Researcher: The target is a thioredoxin domain-containing protein from Saccharomycetales, perhaps only one domain of it. Target sequence: MYSLARSIPRVQLTANVFRNSLRTYVAVGDKIPHTTVYEGSPGNEVDLAEETASGKSIVIGVPGAFSPGCSKSHVPGFIKNVRAFNDKGYQKFFVVAVNDAFVTKAWGDQLLESIAGQQIRFIADPSGAFTKDLDLLFDASKFFGNERSKRYALIVEDGEVKKTFVEPDNTSVEVSSAAKVLDEA
The binder is a nanobody, numbered straight along its chain. Starting design: EVQLVESGGGLVEAGGSLRLSCVASGLTPNTEYMAWFRQVPGQEREFVSHINLDSGITYYADSVKGRFTISRDNAKNAMYLQMNELKPDDTAVYYCAALDSFDGSASDPDNMNFWGQGTQVTVSS

Computed backbone of the complex, before any changes:
Amino acid sequence: MYSLARSIPRVQLTANVFRNSLRTYVAVGDKIPHTTVYEGSPGNEVDLAEETASGKSIVIGVPGAFSPGCSKSHVPGFIKNVRAFNDKGYQKFFVVAVNDAFVTKAWGDQLLESIAGQQIRFIADPSGAFTKDLDLLFDASKFFGNERSKRYALIVEDGEVKKTFVEPDNTSVEVSSAAKVLDEA
Amino acid sequence: EVQLVESGGGLVEAGGSLRLSCVASGLTPNTEYMAWFRQVPGQEREFVSHINLDSGITYYADSVKGRFTISRDNAKNAMYLQMNELKPDDTAVYYCAALDSFDGSASDPDNMNFWGQGTQVTVSS
Repeated sequence: MYSLARSIPRVQLTANVFRNSLRTYVAVGDKIPHTTVYEGSPGNEVDLAEETASGKSIVIGVPGAFSPGCSKSHVPGFIKNVRAFNDKGYQKFFVVAVNDAFVTKAWGDQLLESIAGQQIRFIADPSGAFTKDLDLLFDASKFFGNERSKRYALIVEDGEVKKTFVEPDNTSVEVSSAAKVLDEA
Repeated sequence: EVQLVESGGGLVEAGGSLRLSCVASGLTPNTEYMAWFRQVPGQEREFVSHINLDSGITYYADSVKGRFTISRDNAKNAMYLQMNELKPDDTAVYYCAALDSFDGSASDPDNMNFWGQGTQVTVSS
């Protein structure tokens, strides 16, 4: 008659192993994707992974060029604070919108008022493919008629995402504002 | 015509609670945010909390996080501010406000399109 084993060794699990296993968008440690975007015209391709591969960069996503929050608050906040970001070593700034390059060009031309603001490049993601690769698209049909970018900012160092600032409601200018990003830059 | 009417203010002892109400009428489909602000005489209006009317997602000033809760009853077109653990520093006129935009900063009083008349909250020690 065989006696049954009376005890099983406890498997020791650490809760820390599962920390970050459940994420819904771009996270700290991610690389900027090589997805093609455009600047100035539909024929002028840009690779933001290459553009951010060295040095310190800020990538800013907006729901739409010319919309009130983007034009009056979010992007102007970065324009006003370019020098403060430069003092912390950030020299490159990319504003990305799910719009065509003609729209983003015209929008950038309207917003740029200062030499400091000229460091801010306006990038078109017309298909939303770059934004999709970050998992930052949302259904904006109610106001924009299509999928658009959530409002966000990324601190990027040597091609790697160091901090993410994604608006929980997709459209507010609160946690992704220039002031908030600068405070944690 | 958009109208915002606050109620529920009053005198309360420190540590107490109050619930403010804001009844809204005439909001447009573009009005995506409602907010609470407060003002002490001689000071600028201070952001307290806002709510996105479509998603229900809320934002709070650091000074009130954990003590105040904003909520909305869509059926009644009403917004509420539950204020717990009140402090003398919470003494102010509280304003209901609305932002007639689908994006922006509802924490900036200069962005708000509509304002109520305010309700006084006084917290005694």
Which part of the target does it sit on?

Modeller: In the model, it covers a short helical stretch around the target's Pro68, Gly69 and Cys70, the loop at Lys142 and Phe143, nearby Arg151, and the loop from Glu167 to Ser177. All three binder loops take part. In CDR1, Glu32 forms a salt bridge with Lys142 and Tyr33 hydrogen-bonds to Thr171 and Ser172. In CDR2, His50, Ile57 and Tyr59 cover the stretch from Pro168 to Glu174. In CDR3, Phe102 to Ser107 runs from Phe143 across to Glu174, with Asp103 paired to Arg151. These structures are computed, and so is every verdict on a design: each rests on an estimate of the modelled interface, not on a binding measurement.

Researcher: The starting design is the first parent, then. Take p.Phe102Tyr/p.Ala106Ile/p.Ser107Asn, all in CDR3. Phe102 packs against the target's Pro68, Phe143 and Phe144, while the backbones of Ala106 and Ser107 hydrogen-bond to its Glu174. Is this a better binder than the parent?

Modeller: No, it is predicted to be a much poorer one, so the parent stays. The model finds no reliable placement for the three new residues. All three are larger than what they replace, so crowding is a possible cause, but the trio can't be separated.

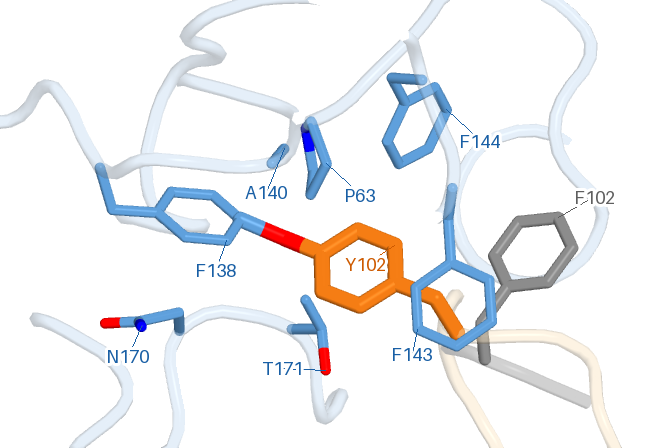
Close-up of p.Phe102Tyr, with the old side chain in gray, the new one in orange and target residues, including Phe143, Phe144 and Thr171, in blue. Only one of the repeated predictions is pictured each time, with dashes for its possible hydrogen bonds; only those that persist from model to model count as bonds in the text.

Researcher: Next, p.His50Gln/p.Asp103Tyr/p.Ala106His. His50 hydrogen-bonds to the target's Glu174, as does the backbone of Ala106. Asp103 pairs with Arg151 and hydrogen-bonds to Ser67 and the backbone of Gly69. Statement: this design would impair recognition of the target. True?

Modeller: True, recognition is expected to be badly impaired, and the parent is unchanged. No dependable pose emerges for the new residues. Tyrosine has no negative charge to offer Arg151, which may matter, though three substitutions arrive together.

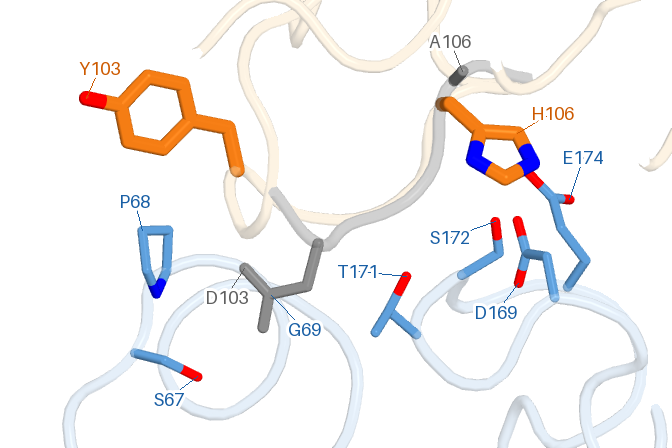
Close-up of p.Asp103Tyr/p.Ala106His laid onto the earlier design's pose, near target residues Ser67, Gly69, Thr171 and Glu174.

Researcher: What about p.Asp103Thr alone? It replaces the same aspartate and its contacts with the target's Ser67, Gly69 and Arg151. How does it change affinity?

Modeller: It probably lowers it by a wide margin, so the parent stays. The modelled interface is no longer confidently placed. Here the loss belongs to one substitution: threonine is polar but uncharged, so it can't form the salt bridge with Arg151, the likeliest reason.

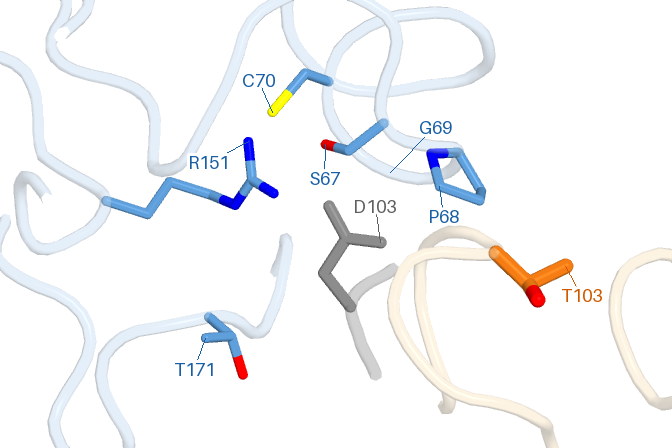
Close-up of p.Asp103Thr laid onto the earlier design's pose, near target residues Ser67, Gly69, Cys70 and Arg151.

Researcher: Now p.Tyr33Arg/p.Tyr59Trp/p.Ser107Asn. Tyr33 hydrogen-bonds to the target's Thr171 and Ser172. Tyr59 hydrogen-bonds to Glu167 and Asp169 and packs along Pro168 to Glu174. Ser107 hydrogen-bonds to Glu174 through both backbone and side chain. Is it a better binder than the parent?

Modeller: Yes, it is predicted to be better, and all three substitutions carry forward into a new parent. Arg33 forms a salt bridge with Asp169 and keeps the bond to Ser172. Trp59 keeps the packing but loses its hydrogen bonds, and Asn107 keeps only a side-chain bond to Glu174. The new charge pair may drive the gain, but this design doesn't isolate it.

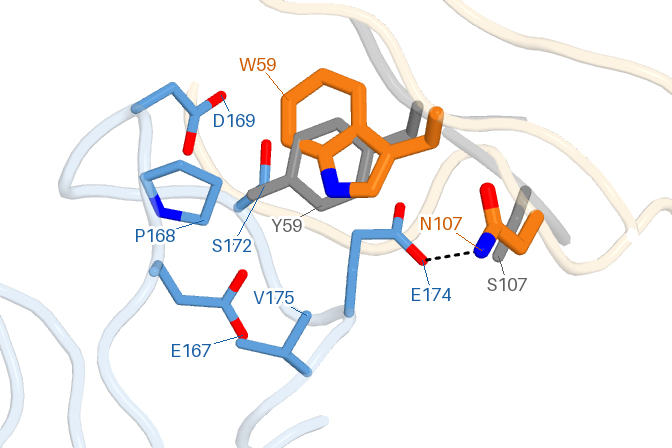
Close-up of p.Tyr59Trp/p.Ser107Asn beside target residues Glu167, Asp169, Ser172 and Glu174.

Researcher: On that parent, p.Glu32Leu/p.Ala106Ser. Glu32 pairs with the target's Lys142 and packs on Phe143; Ala106 bonds to Glu174 through its backbone. Statement: this would impair recognition. True?

Modeller: True, recognition is predicted to be impaired, and the parent holds. Leu32 still packs on Phe143 but can't pair with Lys142, a plausible cost. Ser106 keeps the backbone bond, though its share in the result isn't separable.

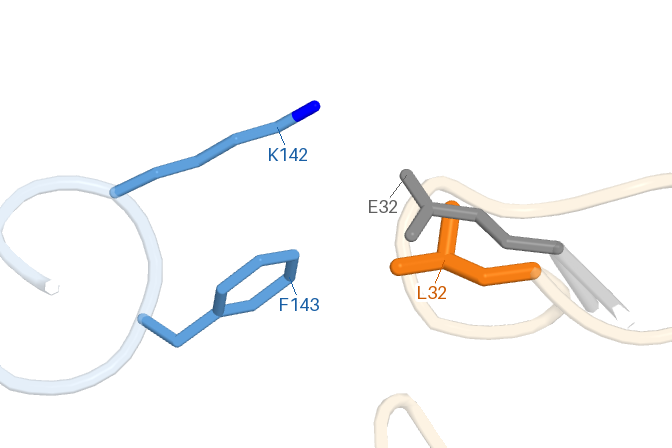
Close-up of p.Glu32Leu beside target residues Lys142 and Phe143.

Researcher: p.Pro29Phe/p.Ile57Leu swaps one greasy residue for another at two places. Pro29 packs on the target's Phe143, and Ile57 on Pro168 and Asp169. How does that change affinity?

Modeller: It probably lowers it, so neither substitution is kept. Yet Phe29 reaches both Lys142 and Phe143, and Leu57 touches the same residues as Ile57. Only Trp59's packing on Ser172 disappears, so the contacts don't really explain the drop.

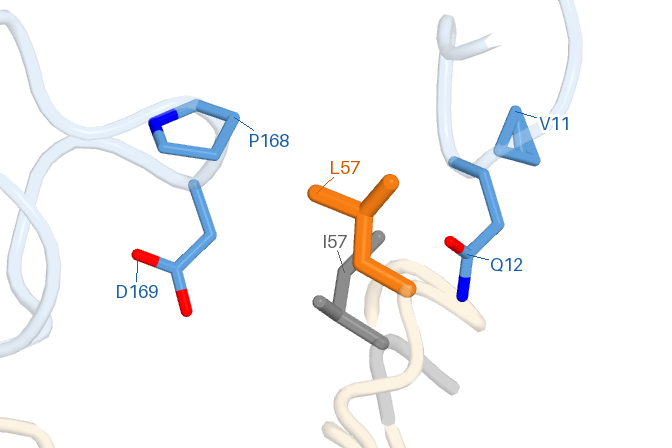
Close-up of p.Ile57Leu beside target residues Pro168 and Asp169, with Val11 and Gln12 nearby.

Researcher: p.Glu32Gln/p.Asp103Ser removes two negative charges, the one facing the target's Lys142 and the one facing its Arg151. Is this design better than the parent?

Modeller: No, it is predicted to be far poorer, and the parent remains. Gln32 has no steady partner, and Ser103 makes only slight contact with Pro68, Gly69 and Val173. Losing both salt bridges is the likely reason, with no way to divide the blame here.

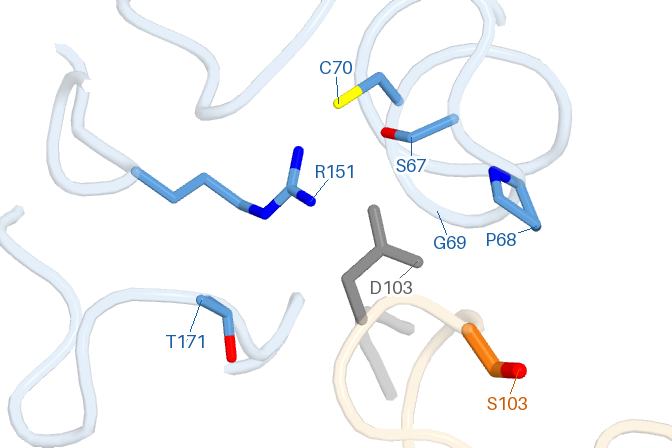
Close-up of p.Asp103Ser beside target residues Ser67, Gly69, Arg151 and Thr171.

Researcher: p.Arg33Tyr puts back the original CDR1 tyrosine while Trp59 and Asn107 stay. Arg33 pairs with the target's Asp169 and bonds to Ser172. Statement: this would impair recognition. True?

Modeller: True, and the predicted impairment is large, so Arg33 stays. The model can't settle on a pose with Tyr33. Tyrosine lacks the positive charge that answers Asp169. Since the starting design accommodates Tyr33 alongside Tyr59, the need for arginine may depend on the rest of the parent.

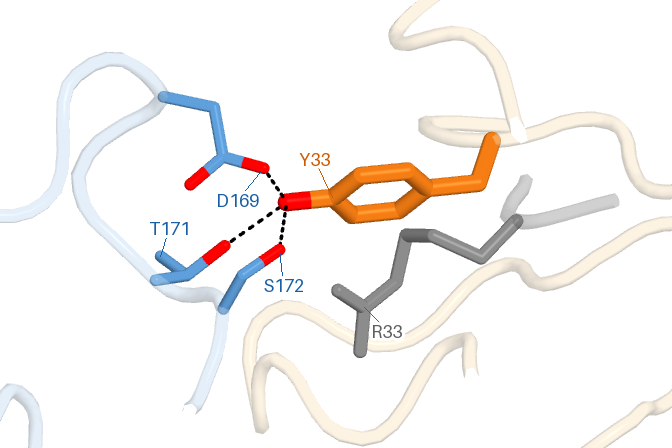
Close-up of p.Arg33Tyr beside target residues Asp169, Thr171 and Ser172.

Researcher: p.Asn107Ser also restores an original residue. Asn107 bonds to the target's Glu174 through its side chain and packs on it. How does the change affect affinity?

Modeller: It probably raises it, and Ser107 joins Arg33 and Trp59 in the new parent. Ser107 bonds to Glu174 through backbone and side chain alike, and His50 regains its bond there, while Asp54 gives up a salt bridge with Lys142. The smaller side chain may let the loop sit closer to Glu174.

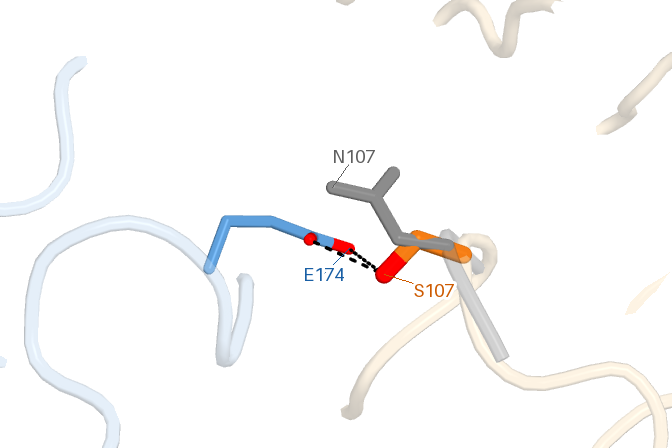
Close-up of p.Asn107Ser beside the target's Glu174.

Researcher: Then p.Glu32Asp/p.Ile57Asn/p.Asp103Thr. Glu32 pairs with the target's Lys142, Ile57 packs on Pro168 and Asp169, and Asp103 pairs with Arg151. Is it better than the parent?

Modeller: No, a much poorer binder is predicted, and the parent stands. None of the three is placed with confidence. Thr103 does similar damage alone on the starting design, so it could account for much of this; what Asp32 and Asn57 add is unknown.

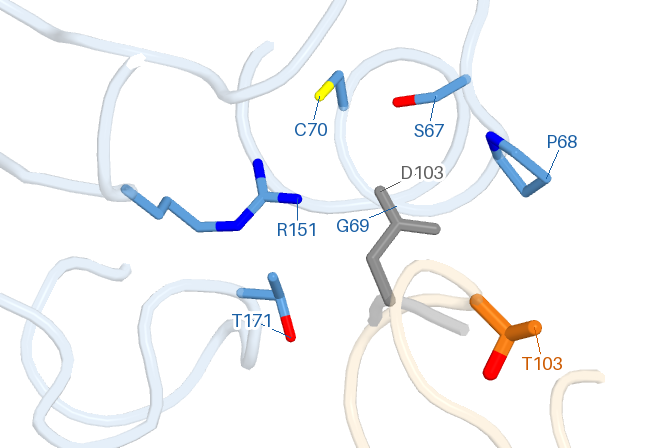
Close-up of p.Asp103Thr beside target residues Ser67, Gly69, Cys70 and Arg151.

Researcher: p.Phe102Leu/p.Gly104Ile/p.Ser107His changes three CDR3 positions. Phe102 packs among the target's Pro68, Phe143 and Phe144, Gly104 makes a backbone-to-backbone bond with Val173, and Ser107 bonds to Glu174. Statement: this would impair recognition. True?

Modeller: True, recognition is expected to suffer severely, and nothing carries forward. The pose is unreliable at all three positions. Isoleucine brings bulk where glycine has no side chain, which is one suspect among three.

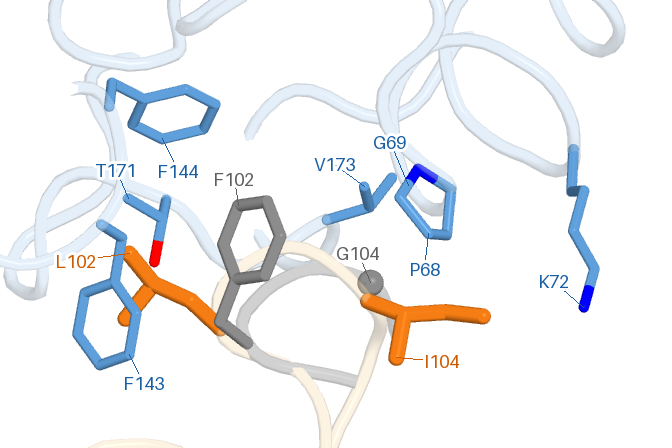
Close-up of p.Phe102Leu/p.Gly104Ile beside target residues Pro68, Phe143, Phe144 and Val173.

Researcher: p.Gly104Ile by itself would test that suspect. It puts at risk the backbone bond with the target's Val173. How does it change affinity?

Modeller: It probably lowers it greatly, so Gly104 stays. Ile104 packs on Pro68, but the bond with Val173 is gone, and so are Arg33's bond to Thr171 and Asn52's to Asp169. The added bulk probably keeps the loop from its close approach.

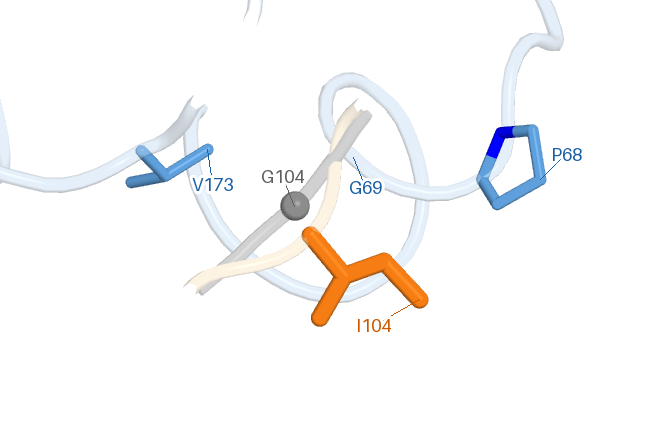
Close-up of p.Gly104Ile beside target residues Pro68, Gly69 and Val173.

Researcher: p.Glu32Lys/p.Arg33Pro/p.Ser107Trp touches both ends of the site. Glu32 pairs with the target's Lys142, Arg33 with Asp169, and Ser107 bonds to Glu174. Is this a better binder than the parent?

Modeller: No, the prediction is a far poorer one, and the parent is kept. No trustworthy pose is found for the new residues. Lys32 would set a positive charge facing Lys142, and Pro33 has none for Asp169, so lost charge pairing is a fair guess for the group.

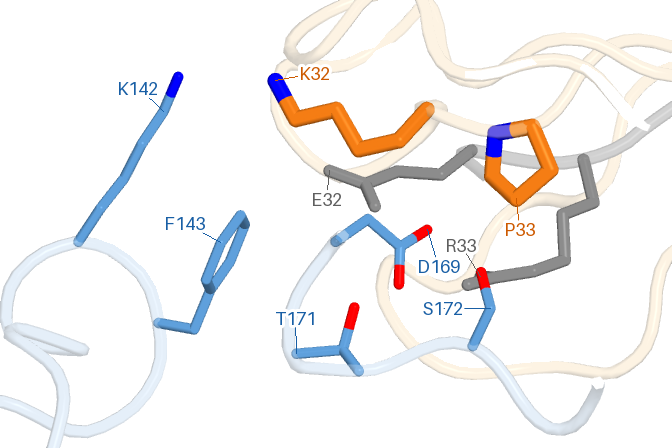
Close-up of p.Glu32Lys/p.Arg33Pro beside target residues Lys142, Phe143, Asp169 and Ser172.

Researcher: p.Asn30Tyr/p.Ile57Tyr/p.Phe102Tyr adds three tyrosines. Asn30 hardly meets the target's Phe143, Ile57 packs on Pro168 and Asp169, and Phe102 packs near Phe143 with a backbone bond to Thr171. Statement: this would impair recognition. True?

Modeller: True, recognition is predicted to be impaired, and the parent doesn't change. Tyr30 does pack on Phe143, but Tyr57 loses Asp169, Tyr102 loses the backbone bond to Thr171, and Ser107 loses its backbone bond to Glu174. Those lost bonds may outweigh the extra aromatic contact, whichever tyrosine is responsible.

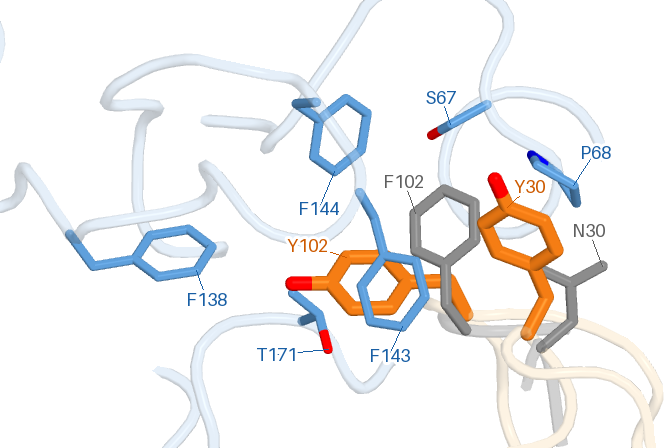
Close-up of p.Phe102Tyr/p.Asn30Tyr beside target residues Pro68, Phe143, Phe144 and Thr171.

Researcher: p.His50Arg/p.Ser105Trp/p.Ala106His all face the target's far loop. His50 and the backbone of Ala106 bond to Glu174; Ser105 bonds to Glu174 and to the backbone of Val173. How does affinity change?

Modeller: It probably falls steeply, so the parent is retained. On paper there are gains: Arg50 forms salt bridges with Asp169 and Glu174, and Trp105 packs on Ser172 and Glu174. But His106 loses the backbone bond to Glu174, and Trp59 loses packing. The contacts don't settle why the balance is so poor.

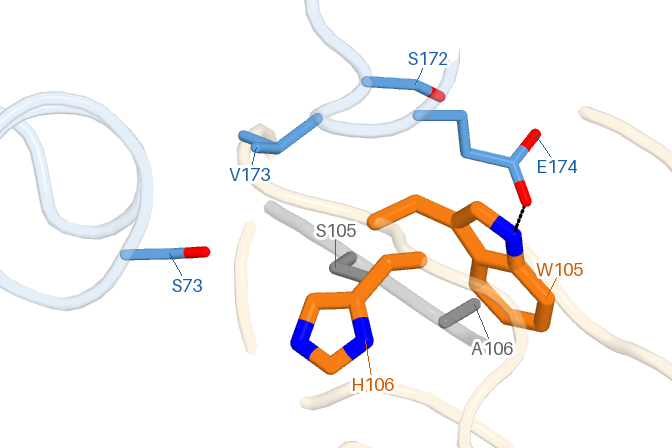
Close-up of p.Ser105Trp/p.Ala106His beside target residues Ser73, Ser172, Val173 and Glu174.

Researcher: p.Arg33Tyr again, now with Ser107 in the parent. Arg33 pairs with the target's Asp169 and bonds to Thr171 and Ser172. Is it better this time?

Modeller: No, it is again predicted to be much poorer, and Arg33 stays. The pose is lost as before. The missing positive charge opposite Asp169 remains the simplest explanation, and changing residue 107 doesn't remove the need for it.

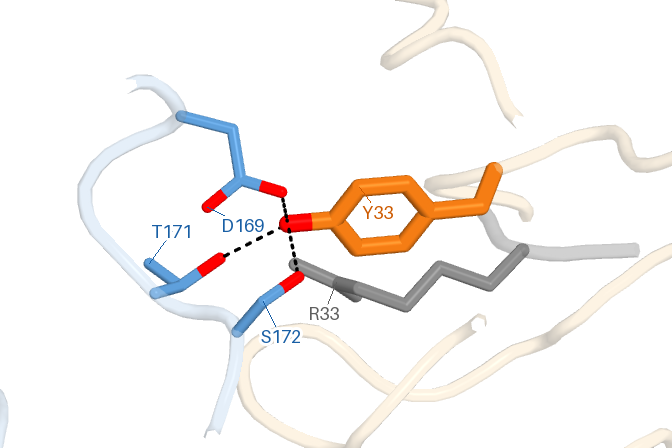
Close-up of p.Arg33Tyr beside target residues Asp169, Thr171 and Ser172.

Researcher: p.Asn52Arg/p.Asp54Tyr/p.Phe102Val. Asn52 bonds to the target's Asp169, Asp54 only grazes Lys142, and Phe102 packs among Pro68, Phe143 and Phe144. Statement: this would impair recognition. True?

Modeller: True, a severe loss of recognition is predicted, and the parent stays. There is no credible pose to read contacts from. Valine is smaller than phenylalanine and has no ring to set against Phe143 and Phe144, which may contribute, but the three can't be told apart.

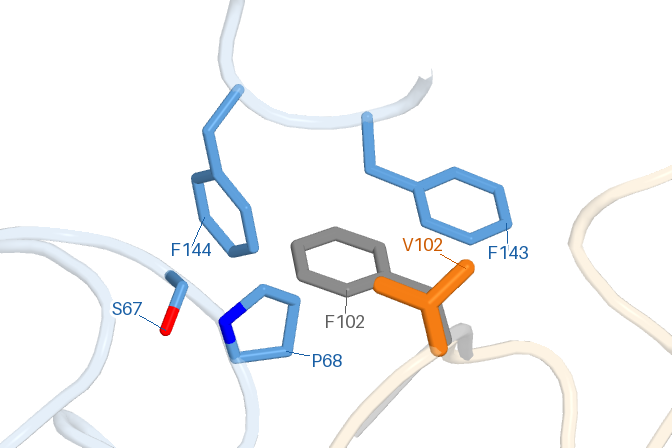
Close-up of p.Phe102Val beside target residues Ser67, Pro68, Phe143 and Phe144.

Researcher: p.Trp59Tyr/p.Ser105Met. Trp59 packs on the target's Asp169, Ser172 and Glu174. Ser105 bonds to Glu174 and the backbone of Val173, and packs on Val173. How does this pair change affinity?

Modeller: It probably raises it, and both substitutions enter the parent. Tyr59 regains hydrogen bonds to Glu167 and Asp169 and packs on Pro168 too. Met105 gives up Ser105's hydrogen bonds but still packs on Val173. Tyrosine's mix of ring and hydroxyl seems to suit this polar stretch, though the pair doesn't show which residue earns the gain.

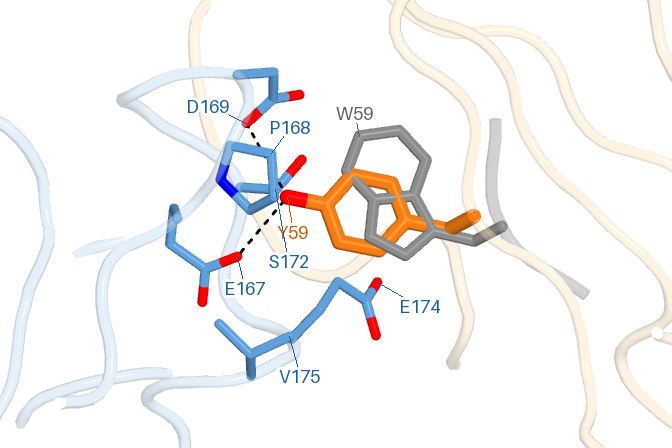
Close-up of p.Trp59Tyr beside target residues Glu167, Pro168, Asp169, Ser172 and Glu174.

Researcher: Where does that leave the best design overall?

Modeller: It is this newest parent, predicted to be far better than the starting design. With Tyr59 and Ser107 back to their original identities, it differs from the start only by Arg33 and Met105. Best design: EVQLVESGGGLVEAGGSLRLSCVASGLTPNTERMAWFRQVPGQEREFVSHINLDSGITYYADSVKGRFTISRDNAKNAMYLQMNELKPDDTAVYYCAALDSFDGMASDPDNMNFWGQGTQVTVSS

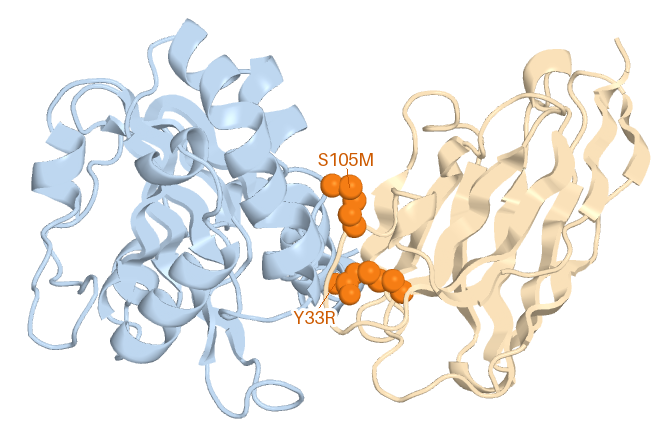
The whole final complex, with the target in pale blue, the binder in pale orange and the side chains that differ from the start, Arg33 and Met105, as orange spheres.

Researcher: So what does this target want from a binder?

Modeller: The predictions favor charges matched to the target's own. Asp103, opposite Arg151, has the clearest case: threonine alone is costly, and the tyrosine and serine designs also do badly. Arg33, opposite Asp169, is strongly favored over tyrosine in two parents that carry Trp59; with Tyr59 that comparison is missing. A negative residue at 32 suits Lys142, but every change there comes with others, so that lesson is softer.

Shape matters as well. Gly104 should stay small, since isoleucine alone is predicted to be very harmful beside Val173. Ser107 is favored over asparagine next to Glu174, while larger residues there appear only in mixed designs that fail. Phe102 seems to suit the greasy patch around Phe143, and Ile57 the surface at Pro168, though neither is tested alone. His50 and Ala106 are best left as they are for the same cautious reason.

At 59, an aromatic ring fits, and tyrosine adds hydrogen bonds that tryptophan lacks. At 105, methionine is acceptable in the best design, but its own contribution is unproven. What the predictions advise against is removing the charge at 103, adding bulk at 104, or counting new contacts as proof of a gain: Arg50 brings new salt bridges in a design that still fares far worse.